# Nanobody recognition of a Fusobacterium S24/S26 peptidase domain protein

The target is a Peptidase S24/S26A/S26B/S26C domain-containing protein from Fusobacterium.

Target sequence: MDYKKQNTKLRSNLYIKYKKIPLYKRISAGYGACIDEIEDFITVPSVKEFCGDIFAITVYGDSMEDNIPDGSVVFIRRADYVAENKIGAFLINGEIFLKRVSFKENGNLLLKSDNKCYKDIEIKESDDFKTVGIYIGIFEQIEK

Starting nanobody, numbered sequentially along the chain: EVQLVESGGGLVQAGGSLRLSCVASGIILSDYQMAWYRQPPGNERDWVATILKDSTFYADSVKGRFTVSRDNAKNTLYLQMNSLEPEDTATYYCWDKSHDIWGQGTLVTVSS

All structures and effects described here were computed, and none was confirmed by experiment.

## 1. Y58F

The first variant removed the hydroxyl from Y58, a CDR2 residue of the binder that rested against target Y81.

Predicted affinity was essentially unchanged, and the starting design remained the current lead. F58 kept the contact with target Y81, although a hydrogen bond between binder S30 and target E125 disappeared elsewhere. The ring, common to both side chains, appeared sufficient for this contact.

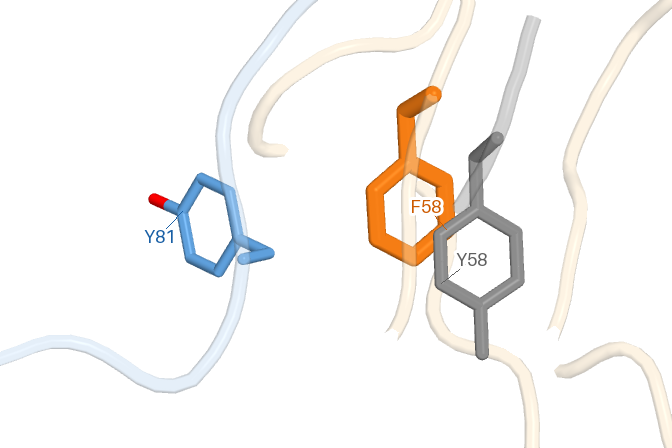
Y58F beside target Y81, with the old side chain in gray, the new one in orange and target residues in blue. These views use one predicted model apiece and draw its polar contacts as dashes; only those that persist from model to model count as bonds in the text.

## 2. S55R/F57V

Both substitutions lay in CDR2. Binder S55 sat against target F129 and hydrogen-bonded to target T131, including its backbone. Binder F57 covered a hydrophobic patch formed by target strand residues F103, L109 and F129.

Predicted binding was much weaker, and the variant was dropped. It had no reliable docked position. Arginine may have been too long for the serine's site, or valine too small to cover the patch, but the two effects could not be separated.

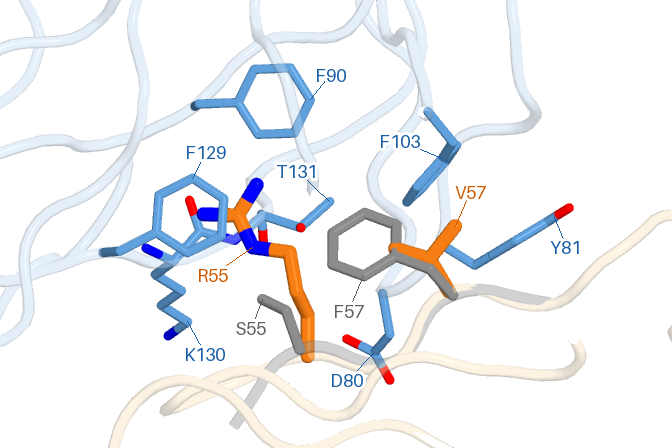
S55R/F57V superimposed on the earlier design's pose, near target F90, F103, F129, K130 and T131.

## 3. Y32M/Q33N

In CDR1, binder Y32 lay along the target loop at I123, K124 and E125 and hydrogen-bonded to the I123 backbone. Its neighbor Q33 bonded to the backbone of target G107.

Predicted affinity fell sharply, leaving the current lead in place. The complex could not be modelled with confidence. Methionine lacks tyrosine's flat ring and hydroxyl, and asparagine has a shorter reach than glutamine, so either substitution could have loosened the hold of CDR1.

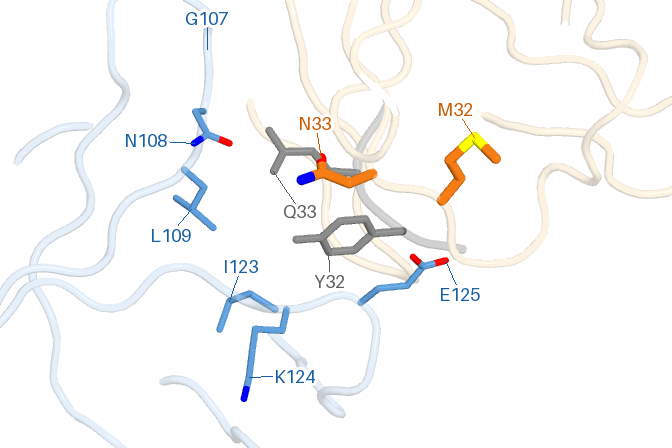
Y32M/Q33N overlaid on the earlier design's pose, with target G107 to L109 and I123 to E125.

## 4. T56P

Binder T56, between S55 and F57 in CDR2, only grazed target D80 and Y81.

Predicted binding was stronger, and this variant became the current lead. P56 settled against target D80. Elsewhere, binder Q33 exchanged its hydrogen bond to the target G107 backbone for one to N108, binder S30 lost its bond to target E125, and binder D60 came close to the similarly charged target E84. Proline restricts backbone rotation, so it may have held CDR2 in a suitable shape as well as improving the local packing.

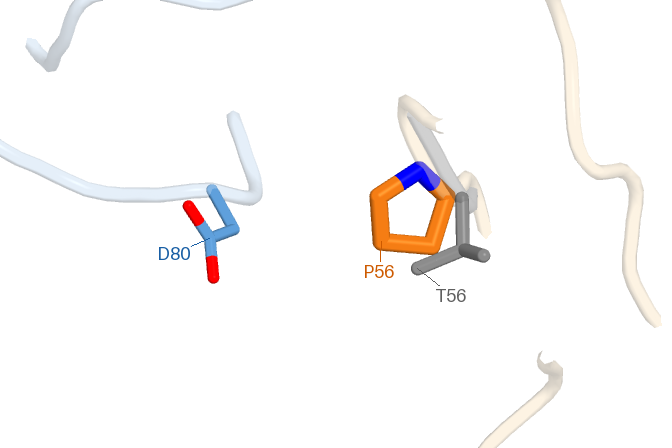
T56P beside target D80.

## 5. S55R/F57L

Arginine again replaced binder S55, the neighbor of target F129 and T131. This time leucine replaced binder F57 on the patch of target F103, L109 and F129.

The result was a large fall in predicted affinity, with no dependable binding pose, and neither substitution was kept. Leucine is larger than valine but did not rescue the pairing. Because this variant and variant 2 both introduced R55 and removed the ring at 57, either feature could explain both results.

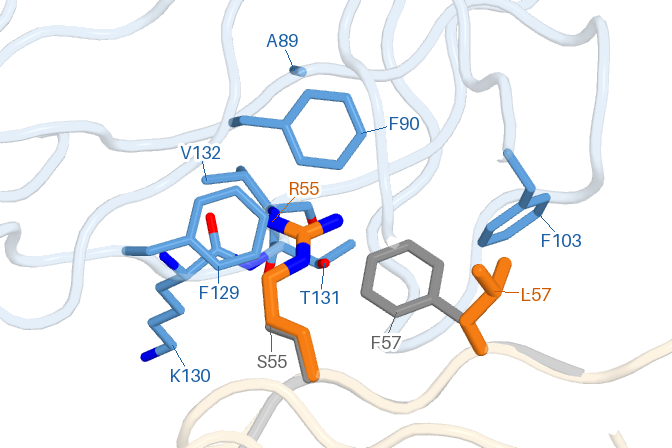
S55R/F57L placed on the earlier design's pose, near target F90, F103 and F129 to V132.

## 6. L52Y/P56T

Binder L52, in CDR2, nestled against the hydrophobic target residues L109, I123 and F129. It was changed to tyrosine, while P56, which touched target D80, reverted to threonine.

Predicted binding became far weaker, and the current lead stood. No convincing complex emerged. Undoing the proline presumably cost something, but the starting design had formed an interface with T56, and this variant differed from it only by L52Y. That implicated the tyrosine, which was probably too bulky or too polar for the site.

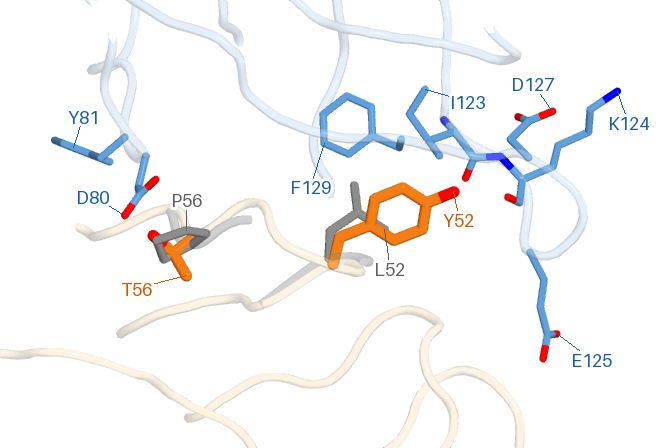
L52Y/P56T superimposed on the earlier design's pose, with target D80, Y81, I123 to E125, D127 and F129.

## 7. D54G/Y58F

Binder D54 lay in CDR2 but made no persistent contact with the target. Its replacement by glycine was combined with Y58F, at the ring that rested on target Y81.

Predicted affinity rose, and both substitutions passed into the current lead. F58 still met target Y81, and G54 made no lasting contact, so the contacts did not explain the gain. The neutral result of Y58F in the starting design suggested a role for D54G, although it was never tested alone. Glycine may have eased the CDR2 turn, or losing a negative charge may have helped near an acidic target loop.

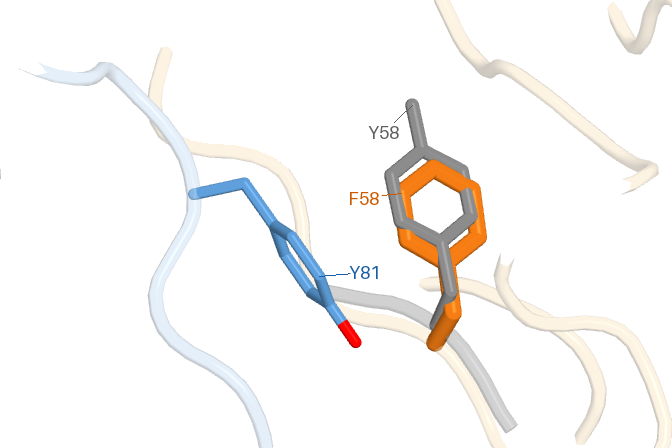
The Y58F substitution of this variant beside target Y81.

## 8. M34T/K97R

Binder M34, in CDR1, had no regular contact with the target. K97, in CDR3, had hydrogen-bonded to target N108 and formed a salt bridge with target E122 in the starting design, but in the current lead it merely brushed N108.

This pair strengthened predicted binding and was carried forward as the current lead. T34 remained out of steady contact, while R97 lightly touched target N108, E122 and I123. Arginine's broader charged group may have suited the surroundings of E122, or threonine may have adjusted CDR1 from within. Such faint contacts could not settle which substitution mattered.

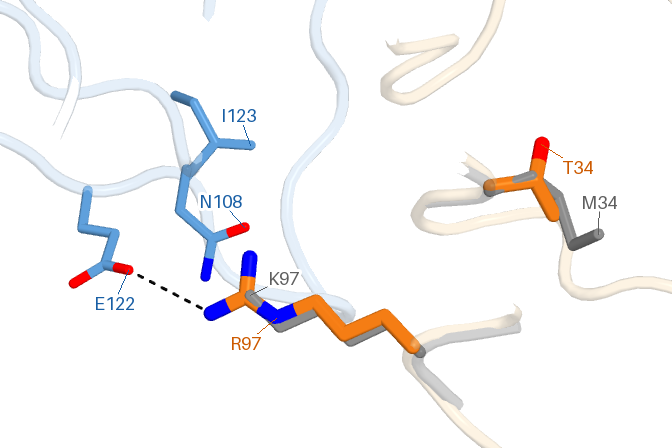
M34T/K97R with target N108, E122 and I123.

## 9. K53Y/P56L

Binder K53, in CDR2, hydrogen-bonded to the backbone of target E125 and D127 and lay against E125 and F129. It became tyrosine, and leucine replaced P56 next to target D80.

Predicted affinity dropped steeply, and the variant was set aside without a trustworthy pose. Lysine can donate several hydrogen bonds from a flexible, positively charged tip, an arrangement well suited to this acidic loop and hard for tyrosine to copy. Losing the proline may also have contributed.

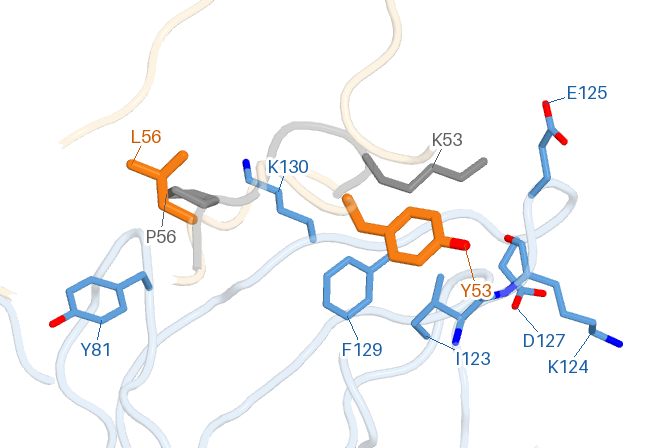
K53Y/P56L overlaid on the earlier design's pose, with target Y81, I123 to E125, D127, F129 and K130.

## 10. L52F/R97K

Phenylalanine replaced binder L52 among target L109, I123 and F129. Binder R97, in light contact with target N108, E122 and I123, returned to lysine.

Predicted binding was much weaker than for the current lead, which was retained. F52 nevertheless kept the leucine's partners, and K97 hydrogen-bonded to target N108. Binder K53 gained contact with target I123, while binder S55 lost its packing against target F129. The larger ring may have displaced neighboring CDR2 residues, but the reversion at 97 could also have been costly.

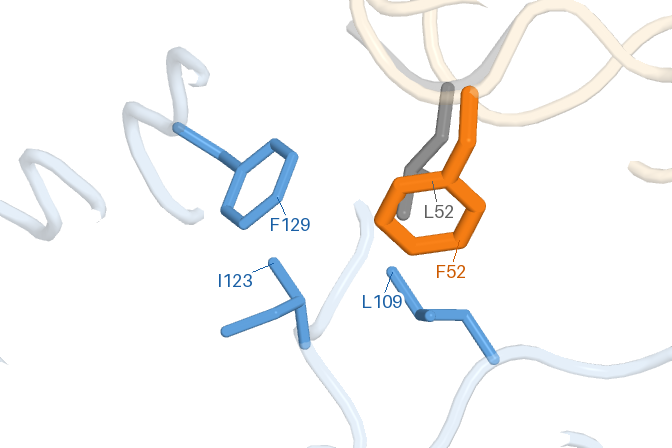
The L52F substitution of this variant among target L109, I123 and F129.

## 11. S98R

Binder S98, in CDR3, formed a hydrogen bond with target E125 and was changed to arginine.

Predicted affinity held roughly level, and the current lead kept its serine. R98 lay against target E125 and made a salt bridge with it, while binder Y32 lost its packing against target I123. That loss, or the cost of ordering and desolvating a long charged side chain, may have offset the new ion pair.

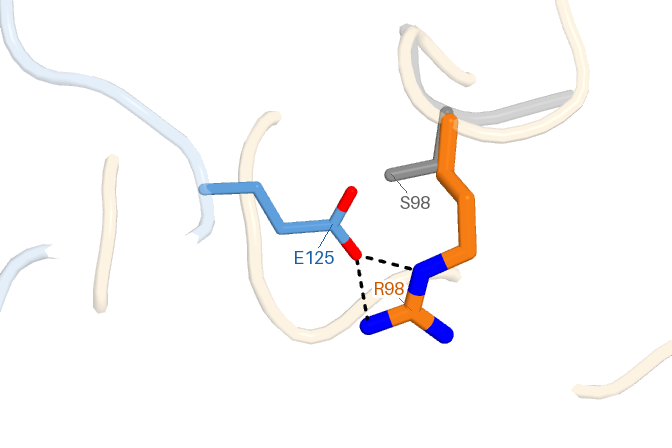
S98R beside target E125.

## 12. Y32H/S98R

Histidine replaced binder Y32, which lined target I123 to E125 and bonded to the I123 backbone. Arginine again replaced S98, the binder's CDR3 partner for target E125.

A large loss of predicted affinity followed, and the variant was discarded. Its placement on the target was uncertain. Since S98R alone had been neutral in the same background, Y32H was the likely cause, by itself or in combination. The smaller, more polar ring probably could not provide both the coverage and the reach of tyrosine.

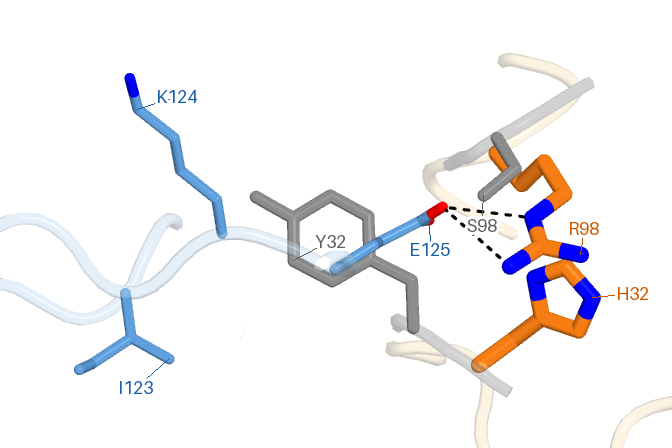
Y32H/S98R with target I123, K124 and E125.

## 13. R97D

This substitution reversed the charge of binder R97, which skimmed target N108, E122 and I123.

Predicted binding weakened greatly, no credible pose was found, and arginine was kept. As a single substitution, R97D showed that a position with only marginal contacts could still matter. Aspartate would remove a positive charge and place a negative one near target E122, making electrostatic repulsion a plausible explanation.

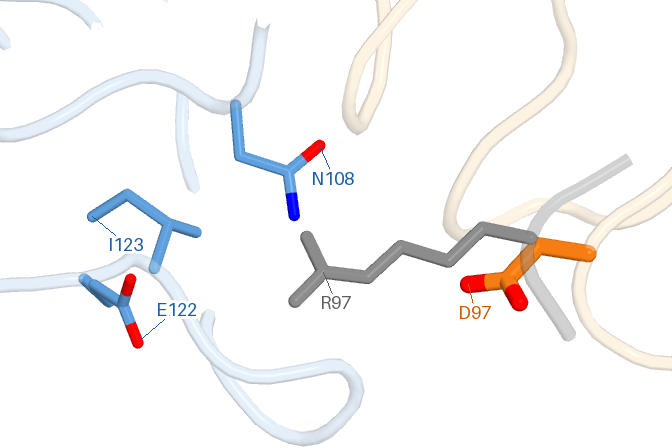
R97D with target N108, E122 and I123.

## 14. L52G/P56M

Glycine removed the side chain of binder L52 from its site against target L109, I123 and F129. Methionine replaced binder P56 beside target D80.

Predicted affinity was far lower, so the current lead was unchanged. The variant did not dock in any well-supported way. Glycine would leave the hydrophobic site unfilled, and both substitutions would make CDR2 more flexible, though their shares of the loss were unknown.

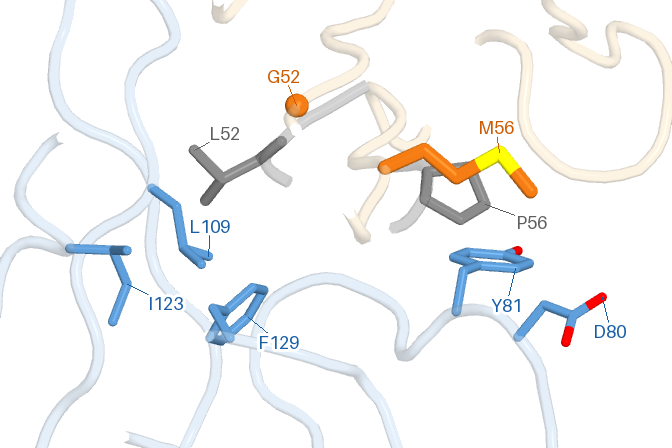
L52G/P56M placed on the earlier design's pose, with target D80, Y81, L109, I123 and F129.

## 15. Y32F/L52T

Binder Y32, hydrogen-bonded to the target I123 backbone, lost its hydroxyl. Binder L52, which reached target L109, I123 and F129, became the shorter and more polar threonine.

Predicted binding was markedly weaker, and neither substitution was adopted. F32 still lay along target I123, K124 and E125 but no longer made the hydrogen bond. T52 touched target I123 and F129 but fell short of L109. Each substitution thus removed a specific interaction, and either or both may have caused the decline.

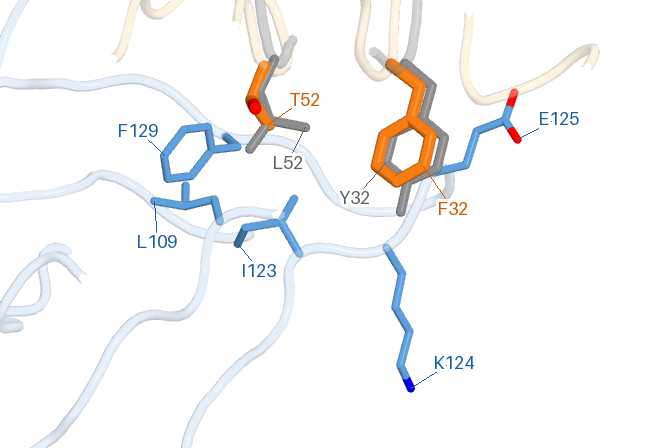
Y32F/L52T with target L109, I123 to E125 and F129.

## 16. P56L/R97K

Leucine replaced binder P56 against target D80, and lysine replaced binder R97 at the edge of target N108, E122 and I123.

Predicted affinity fell a long way, and the current lead was kept. L56 rested on target Y81 and formed backbone-to-backbone hydrogen bonds with target D80 and V82, while K97 bonded to target N108. Binder F57 reached target V101, and the backbone of binder F58 bonded to that of target E84. Binder Q33 lost its bond to target N108, and binder D60 moved away from target E84.

These mostly attractive-looking changes did not account for the result. Without proline, CDR2 may have adopted a less favorable arrangement, although the loss of R97 was an equally possible cause.

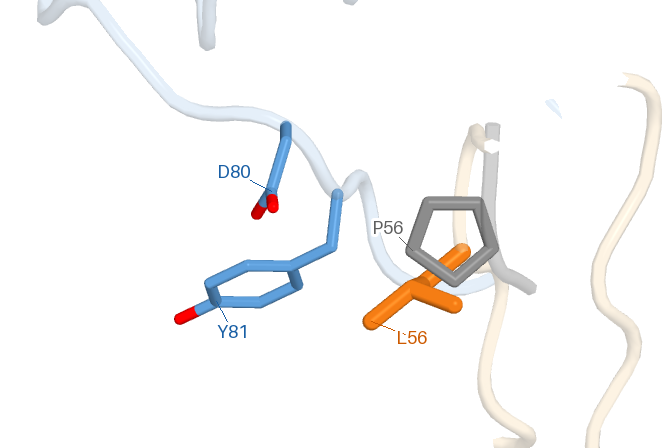
The P56L substitution of this variant beside target D80 and Y81.

## The resulting design

The best design overall was variant 8, which carried M34T/D54G/T56P/Y58F/K97R. Its predicted binding was far stronger than that of the starting nanobody, and its interface was modelled with confidence.

Final sequence: EVQLVESGGGLVQAGGSLRLSCVASGIILSDYQTAWYRQPPGNERDWVATILKGSPFFADSVKGRFTVSRDNAKNTLYLQMNSLEPEDTATYYCWDRSHDIWGQGTLVTVSS

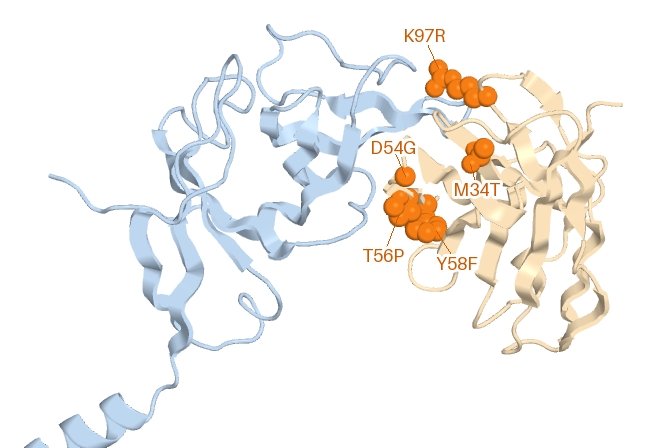
The whole final complex, with the target in pale blue, the binder in pale orange and the side chains that differ from the start as orange spheres.

## What the predictions favor for this target

The modelled interface centered on the hydrophobic target residues F103, L109, I123 and F129, covered by binder L52 and F57, with framework W47 also on F103. The predictions favored a medium-sized aliphatic side chain at 52 and an aromatic ring at 57. Around this core they favored retaining the binder's hydrogen-bonding residues: Y32 and K53 for the backbone of the target loop from I123 to D127, the small S55 for target T131, and Q33 for target N108. Most of this evidence came from paired substitutions, so the individual preferences remained inferences.

Proline at binder position 56 was the only gain isolated by a single substitution. Glycine at 54, threonine at 34 and arginine at 97 were favored as members of pairs. Position 58 accepted tyrosine or phenylalanine against target Y81, and position 98 accepted serine or arginine against target E125.

The predictions argued most directly against aspartate at binder position 97, near target E122, and against tyrosine at 52. They also disfavored variants that otherwise enlarged or shrank L52, replaced Y32, K53 or P56, or combined a long side chain at 55 with loss of the ring at 57. An added salt bridge or extra hydrogen bonds did not by themselves ensure stronger predicted binding.